Side-chain swaps in a minibinder against a Megamonas protein

The target was the putative Se/S carrier protein-like domain-containing protein from Megamonas.

Target sequence: MSRLGKSLKLVITFDNPTHAFAFESACKKGNIAGRLLPVPVELTGGCGIGWTSKIEDKSIVEDFIKQNNLSVDHILELEF

Starting binder sequence: SDKEAVEIFAEAFGEQMVEALKEIYFAARKKGIDISNMTKKDLVKILKELGMPKNVAEDLIEHMKEKVGMGEKEFIKLMRKALRSVAKKLNQ

Folding the sequences together gives this model.
């Protein structure tokens, strides 16, 4: 049973908002499931947008990032 | 107006789009591109300066066009206006 509805998720952070919007655009075109979400700036060093998806999609997302040369900051696993 | 263009982008994408427009403006300056006469081809060059491959830049442009509900010609006019508004704020 998960902790009161929380579950482990994939979270991607970015160096700047333009990279976050480019990431979302690429994912939508490539049919990669996920969404932008606000992230605490403490997590990113200043950029308040991250991207999240199911944790089980991590390898698919990592391969997609490499194949499309997408700019990302950190790839994290966070419970929320 | 130029302020209205920024508001259209912010309404479609949220407040962080204003920061993205600032990033685009600084990259345009670095490339020596005149934002008042910027073309789509220029915008692709600007986005590549920000570190994205050409196909990613083109996908982002199409995504932004869809979100604001405009064809290419009107979208580029909107982007020029938004970048001019950002430029004025940053020079004050």
């Amino acid at each position: 049973m998960s902790r009161l509805g929380k579950s482990l998720k994939l979270v991607i952070t970015f160096d700047n908002p333009t990279h976050a919007f480019a990431f979302e655009s690429a994912c939508k075109k490539g049919n990669i499931a996920g969404r932008l979400l606000p992230v605490p700036v403490e997590l990113t060093g200043g950029c308040g947008i991250g991207w999240t998806s199911k944790i089980e999609d991590k390898s698919i997302v990592e391969d997609f990032i490499k194949q499309n040369n997408l700019s990302v900051d950190h790839i994290l696993e966070l419970e929320f | 107006s130029d302020k209205e263009a920024v508001e259209i982008f912010a309404e479609a994408f949220g407040e962080q789009m204003v920061e993205a427009l600032k990033e685009i403006y600084f990259a345009a300056r670095k490339k020596g591109i005149d934002i008042s006469n910027m073309t789509k081809k220029d915008l692709v060059k600007i986005l590549k300066e920000l570190g994205m491959p050409k196909n990613v830049a083109e996908d982002l442009i199409e995504h932004m066009k869809e979100k604001v509900g405009m064809g290419e010609k009107e979208f580029i006019k909107l982007m020029r206006k938004a970048l001019r508004s950002v430029a004025k704020k940053l020079n004050q």

All structures and effects on binding described here were computed predictions, not measurements.

The first candidate made two swaps in the starting binder, Q to M at position 16 and V to M at position 56. Q16, in helix 2, had rested against target I49, and V56, in helix 4, against target L70. At first pass, the pair was predicted to hurt binding severely. No reliable bound arrangement emerged, and neither swap could be blamed separately. The starting design remained the current lead.

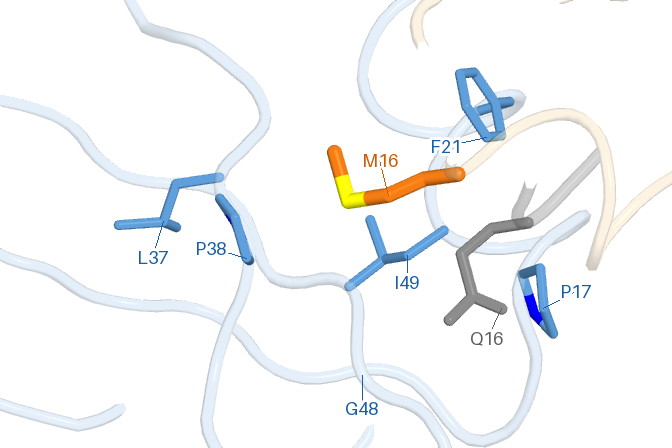
Q to M at position 16, with the old side chain in gray, the new one in orange and target residues, including F21 and I49, in blue. The close-ups each come from a single predicted structure, whose polar contacts are dashed; the discussion ignores those that don't recur across predictions.

The second candidate changed D to L at position 59 and L to I at position 60, both in helix 4. D59 had formed a salt bridge with target K29, L60 had packed against target F21 and A22, and both had hydrogen-bonded through their backbones to target S25. The computed effect was strongly unfavorable. The binder could not be placed with confidence, leaving the role of each swap unresolved.

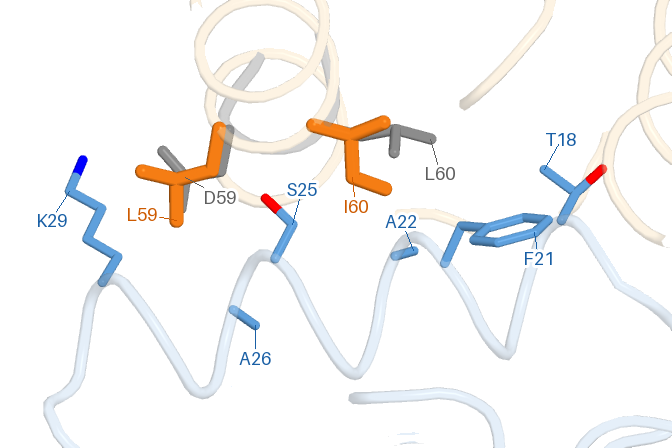
D to L at position 59 and L to I at position 60, overlaid on the earlier pose near target F21, A22, S25 and K29.

The third candidate swapped M to Y at position 17, where the helix 2 methionine had lain against target F21. The model predicted a greatly weakened interface and gave no dependable placement. A rigid aromatic ring may have fitted poorly where a flexible chain could mould itself to the target.

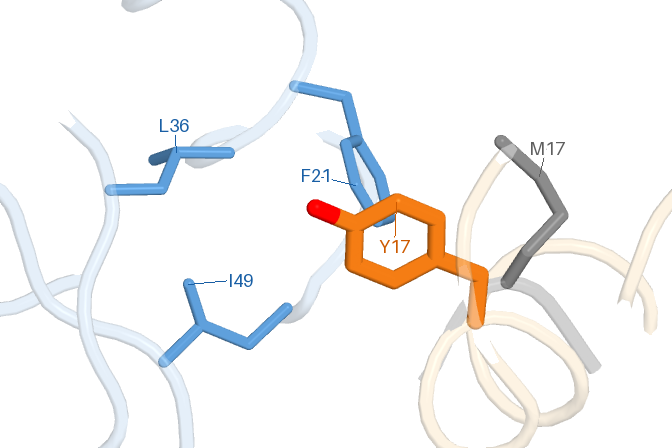
M to Y at position 17, overlaid on the earlier pose near target F21, L36 and I49.

The fourth candidate swapped M to Y at position 52, a loop residue that had contacted target A22. Relative to the current lead, this was predicted to disfavor complex formation heavily. The bound geometry became uncertain, perhaps because the space beside the target helix was too shallow for tyrosine.

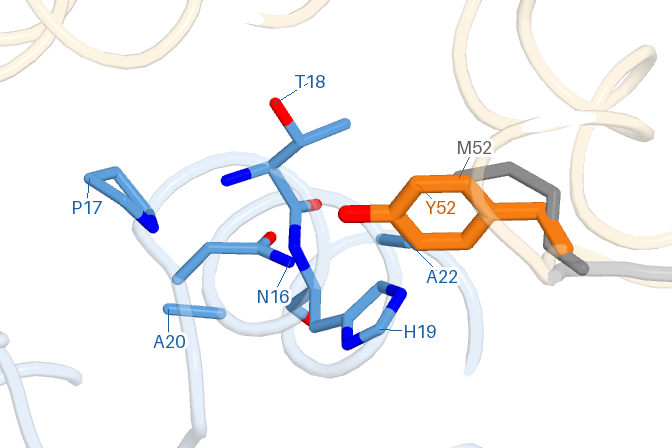
M to Y at position 52, overlaid on the earlier pose near target T18, H19 and A22.

The fifth candidate combined M to D at position 17 with P to A at position 53. M17 had touched target F21, and the loop residue P53 had touched target N69. Predicted binding deteriorated sharply, with no trustworthy pose. Burying a charge against a phenyl ring is usually costly, and removing proline can loosen a loop, so either swap could have contributed.

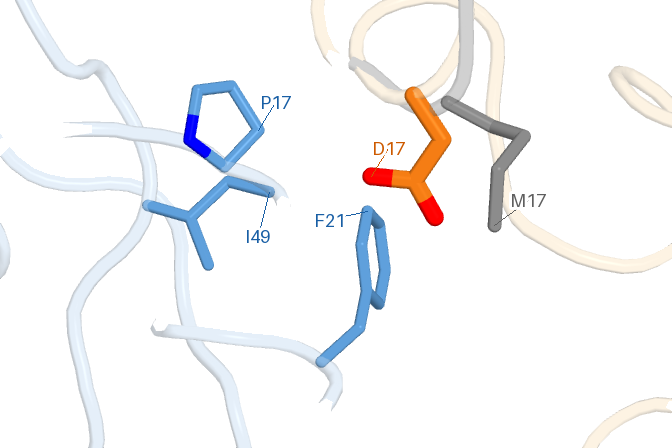
M to D at position 17, overlaid on the earlier pose near target P17, F21 and I49.

The sixth candidate altered the same neighbors of target F21 and N69, with M to Y at position 17 and P to L at position 53. Carrying both, it was expected to be a far weaker binder than the current lead, and its placement was unresolved. The tyrosine had already been damaging alone, so little could be learned about the leucine.

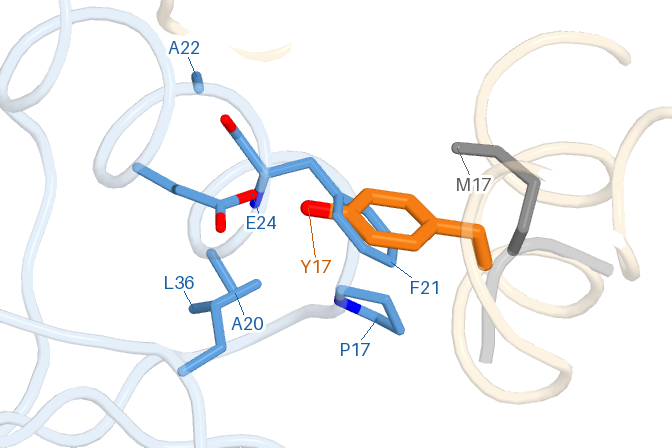
M to Y at position 17, overlaid on the earlier pose near target F21, E24 and L36.

The seventh candidate introduced L to W at position 47 and D to W at position 59. L47, in helix 3, had only grazed target T18, while D59 had engaged target S25 and K29. In the prediction, the swaps appeared to hurt binding badly. No convincing complex formed, and either bulky indole might have crowded the interface or the binder's own helices.

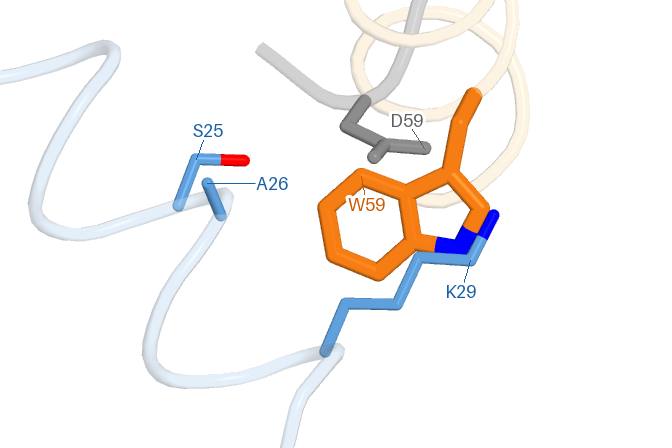
D to W at position 59, overlaid on the earlier pose near target S25, A26 and K29.

The eighth candidate swapped L to Y at position 50 in helix 3. The leucine had packed against target T18, with its backbone hydrogen-bonded to target H19. The modelled effect was highly unfavorable. There was no secure pose to inspect, but a longer side chain could have pushed that backbone out of bonding range.

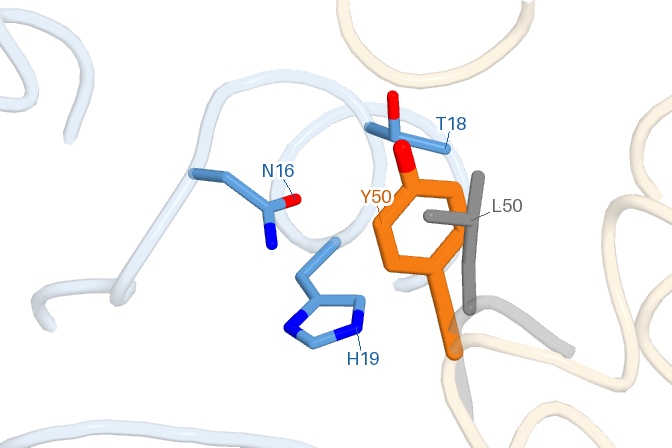
L to Y at position 50, overlaid on the earlier pose near target N16, T18 and H19.

The ninth candidate swapped A to F at position 20, where the helix 2 alanine had nestled among target P17, T18 and F21. The model indicated a much weaker interface and could not settle on a bound position. A methyl group reaching these residues implied a close approach, probably leaving no room for a phenyl ring.

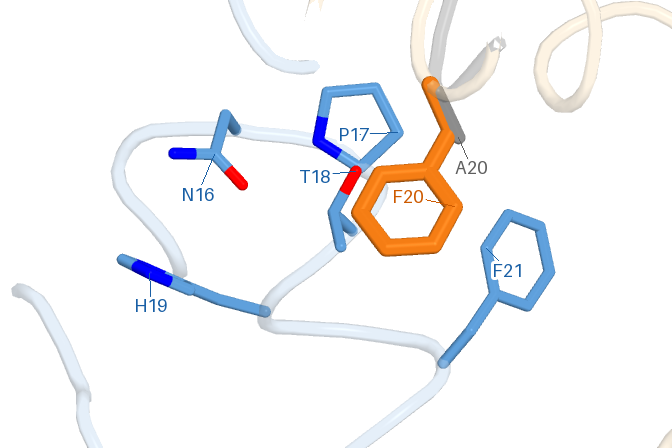
A to F at position 20, overlaid on the earlier pose near target P17, T18 and F21.

The tenth candidate swapped D to N at position 59, replacing the carboxylate paired with target K29 by a neutral amide of similar size. Relative to the current lead, this was predicted to favor complex formation. N59 still packed against target K29, but the salt bridge disappeared, as did the backbone hydrogen bonds from binder positions 59 and 60 to target S25. These losses did not explain the gain, although an amide may have been cheaper to withdraw from water. This candidate became the current lead, and N59 was carried forward.

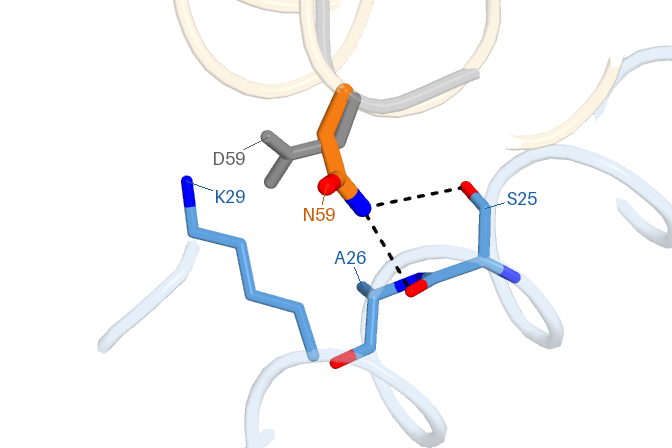
D to N at position 59, near target S25, A26 and K29.

The eleventh candidate paired Q to F at position 16 with A to E at position 20. In the current lead, Q16 had brushed target P17, F21, G48 and I49, while binder A20 sat against target P17, T18 and F21. Computed binding fell steeply, and no clear pose remained. A large, charged residue in the alanine's tight site was a plausible cause, though it was not tested alone.

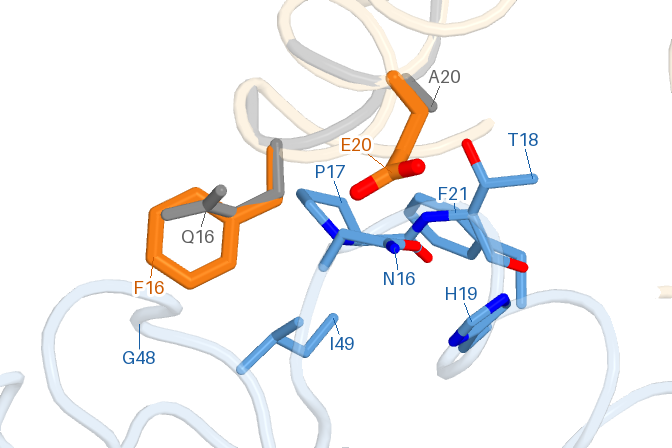
Q to F at position 16 and A to E at position 20, overlaid on the earlier pose near target P17, T18, F21 and I49.

The twelfth candidate placed M to Y at position 17, the contact with target F21, in the N59 background. With this swap, the design was predicted to bind far more weakly than the current lead. Y17 packed against target A20, F21, L36 and I49 and hydrogen-bonded to target E24, and binder F9, Q16 and E19 gained contacts too. However, binder A20 lost its packing with target F21, and N59 with target K29. The ring seemed to win its contacts by shifting the rest of the interface.

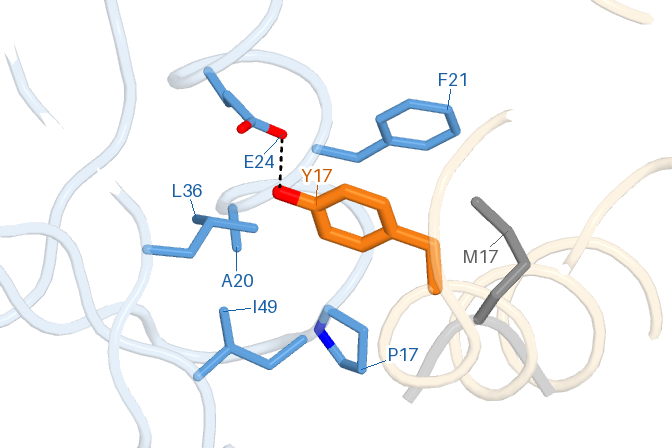
M to Y at position 17, near target A20, F21, E24, L36 and I49.

The thirteenth candidate swapped A to L at position 20, facing target P17, T18 and F21. On computed evidence, this seemed to hurt binding greatly, and the binder had no well-defined position. Leucine, like phenylalanine, is nonpolar, which suggested that size was the difficulty here.

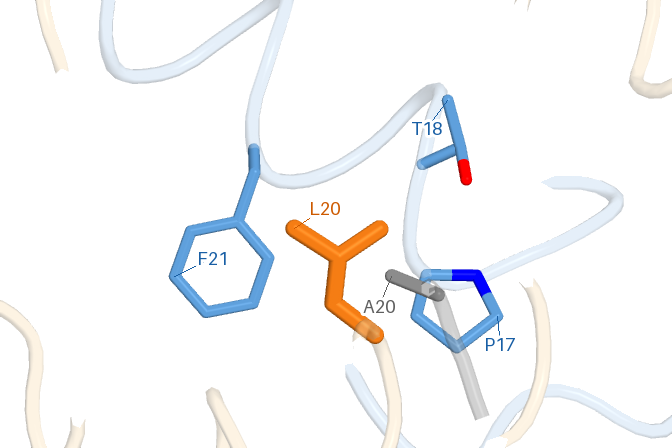
A to L at position 20, near target P17, T18 and F21.

The fourteenth candidate swapped P to Q at position 53, where proline had made only glancing contact with target N68 and N69. The predicted effect was very unfavorable, with no credible complex. Such light contacts hardly accounted for the loss, so proline may have mattered by holding the loop in shape.

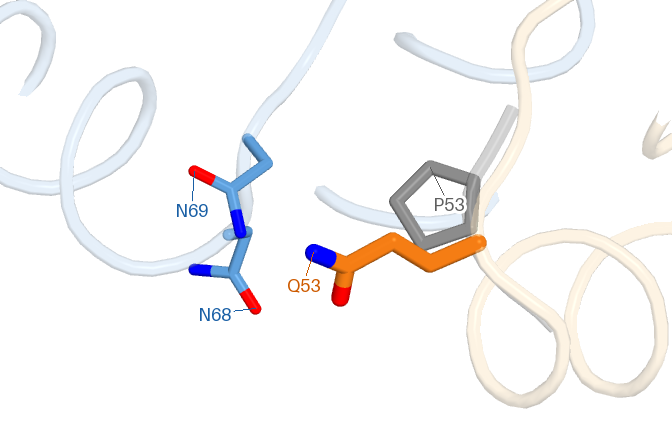
P to Q at position 53, overlaid on the earlier pose near target N68 and N69.

The fifteenth candidate carried Q to F at position 16 as its only swap, replacing the glutamine that had skimmed target P17, F21, G48 and I49. According to the model, the interface weakened, though less than when E20 accompanied the swap. F16 packed against target F21, G48 and I49, so the contacts offered no obvious reason for the decline.

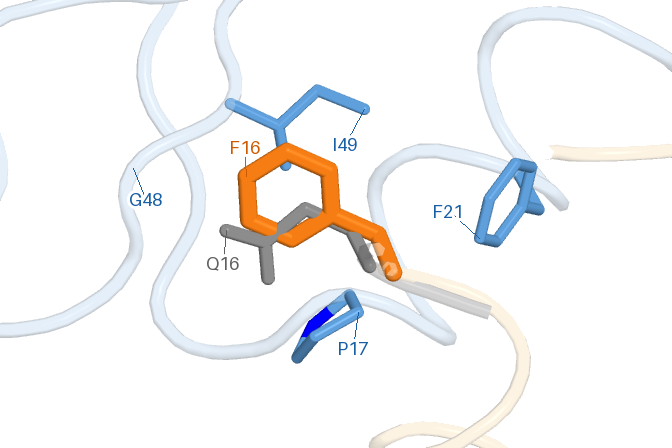
Q to F at position 16, near target P17, F21, G48 and I49.

The sixteenth candidate changed V to I at position 56 and H to Y at position 63, both in helix 4. V56 had leaned on target L70, and H63 on target S25. Compared with the current lead, the pair was predicted to favor complex formation. I56 kept the contact with target L70, while Y63 lay against target E24 and S25. Modestly larger side chains may have filled this edge better, although their contributions could not be separated. Both joined N59 in the new current lead.

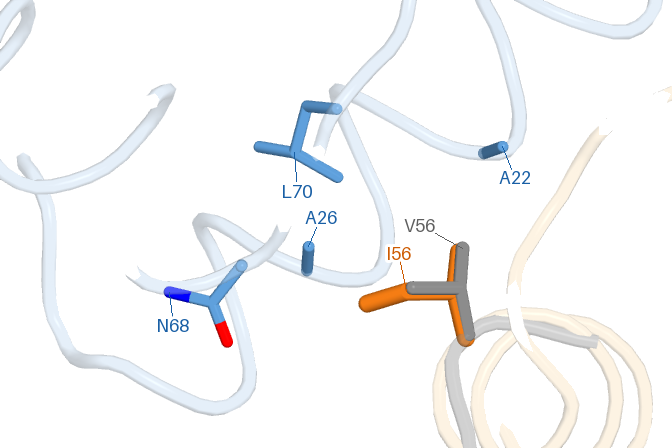
V to I at position 56, near target A22, A26, N68 and L70.

The seventeenth candidate applied M to Y at position 17 to this design, in which methionine still met target F21. Modelled binding deteriorated drastically. Y17 kept that contact, but binder Q16 lost its own packing against target F21, again suggesting that tyrosine disturbed the fit of its neighbors.

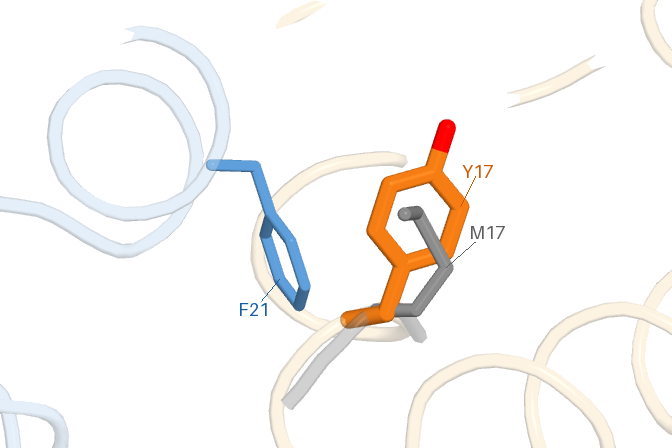
M to Y at position 17, beside target F21.

The eighteenth candidate swapped Y to P at position 63, removing the ring that had covered target E24 and S25. Carrying proline, the binder was expected to be much weaker than the current lead, and it could not be reliably positioned. Proline lacks the backbone hydrogen that a helix needs, so it probably distorted helix 4 as well as giving up contact surface.

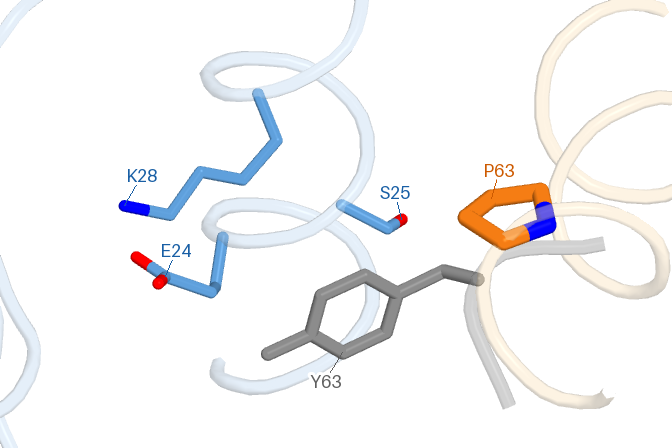
Y to P at position 63, overlaid on the earlier pose near target E24, S25 and K28.

The nineteenth candidate swapped K to R at position 65, a helix 4 residue with no persistent target contact. In the prediction, the swap seemed to help binding. R65 made no consistent contact either, so the interface did not explain the gain, and any effect was presumably indirect. The swap was kept.

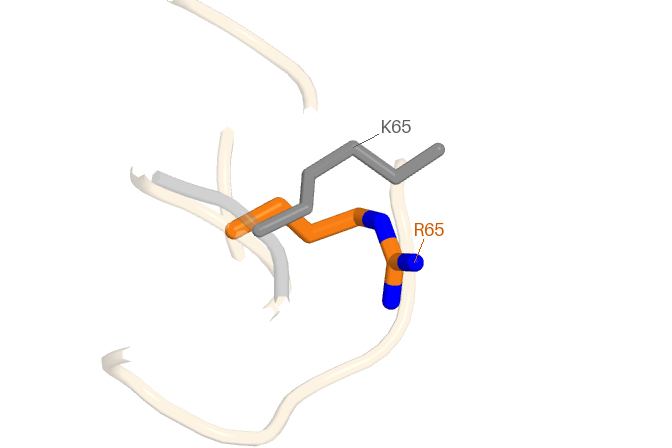
K to R at position 65, with no target residue close enough to be drawn.

This candidate was the best overall, with predicted binding far better than that of the starting design. It carried V to I at position 56, D to N at position 59, H to Y at position 63 and K to R at position 65.

Final binder sequence: SDKEAVEIFAEAFGEQMVEALKEIYFAARKKGIDISNMTKKDLVKILKELGMPKNIAENLIEYMREKVGMGEKEFIKLMRKALRSVAKKLNQ

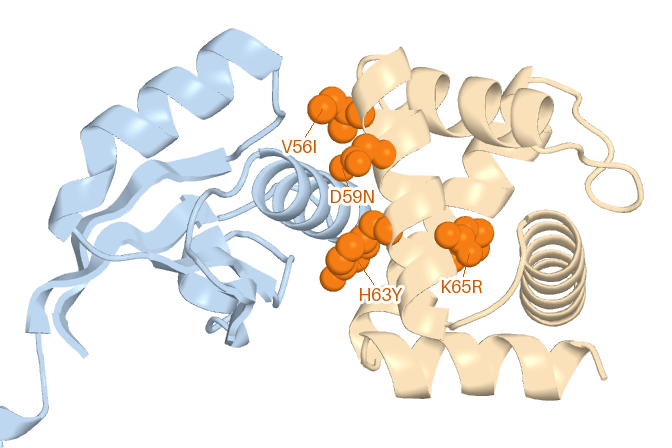
The whole final complex, with the target in pale blue, the binder in pale orange and the side chains that differ from the start as orange spheres.

The predictions favored a binder that surrounded target F21 with closely fitted side chains, supplied by F13, Q16, M17, A20 and L60. Among the residues tried, they preferred glutamine at binder position 16, flexible methionine at 17 and small alanine at 20. Nearby, nonpolar M52 and L60 covered target A22, L50 packed against target T18 with a backbone hydrogen bond to target H19, and polar E23 touched target N16 and hydrogen-bonded to target T18.

All the predicted gains came from modest changes in helix 4. The favored combination placed a branched nonpolar residue at 56 against target L70, a neutral amide at 59 that finally hydrogen-bonded to target S25 and packed against target K29, and an aromatic ring at 63 across target E24, S25 and K28, with arginine at 65 away from the contact surface. The predictions argued against bulk at binder position 20, phenylalanine at 16, tyrosine at 17, 50 or 52, replacing the loop proline at 53, and putting proline into the helix at 63. Extra contacts alone were no guarantee of better predicted binding.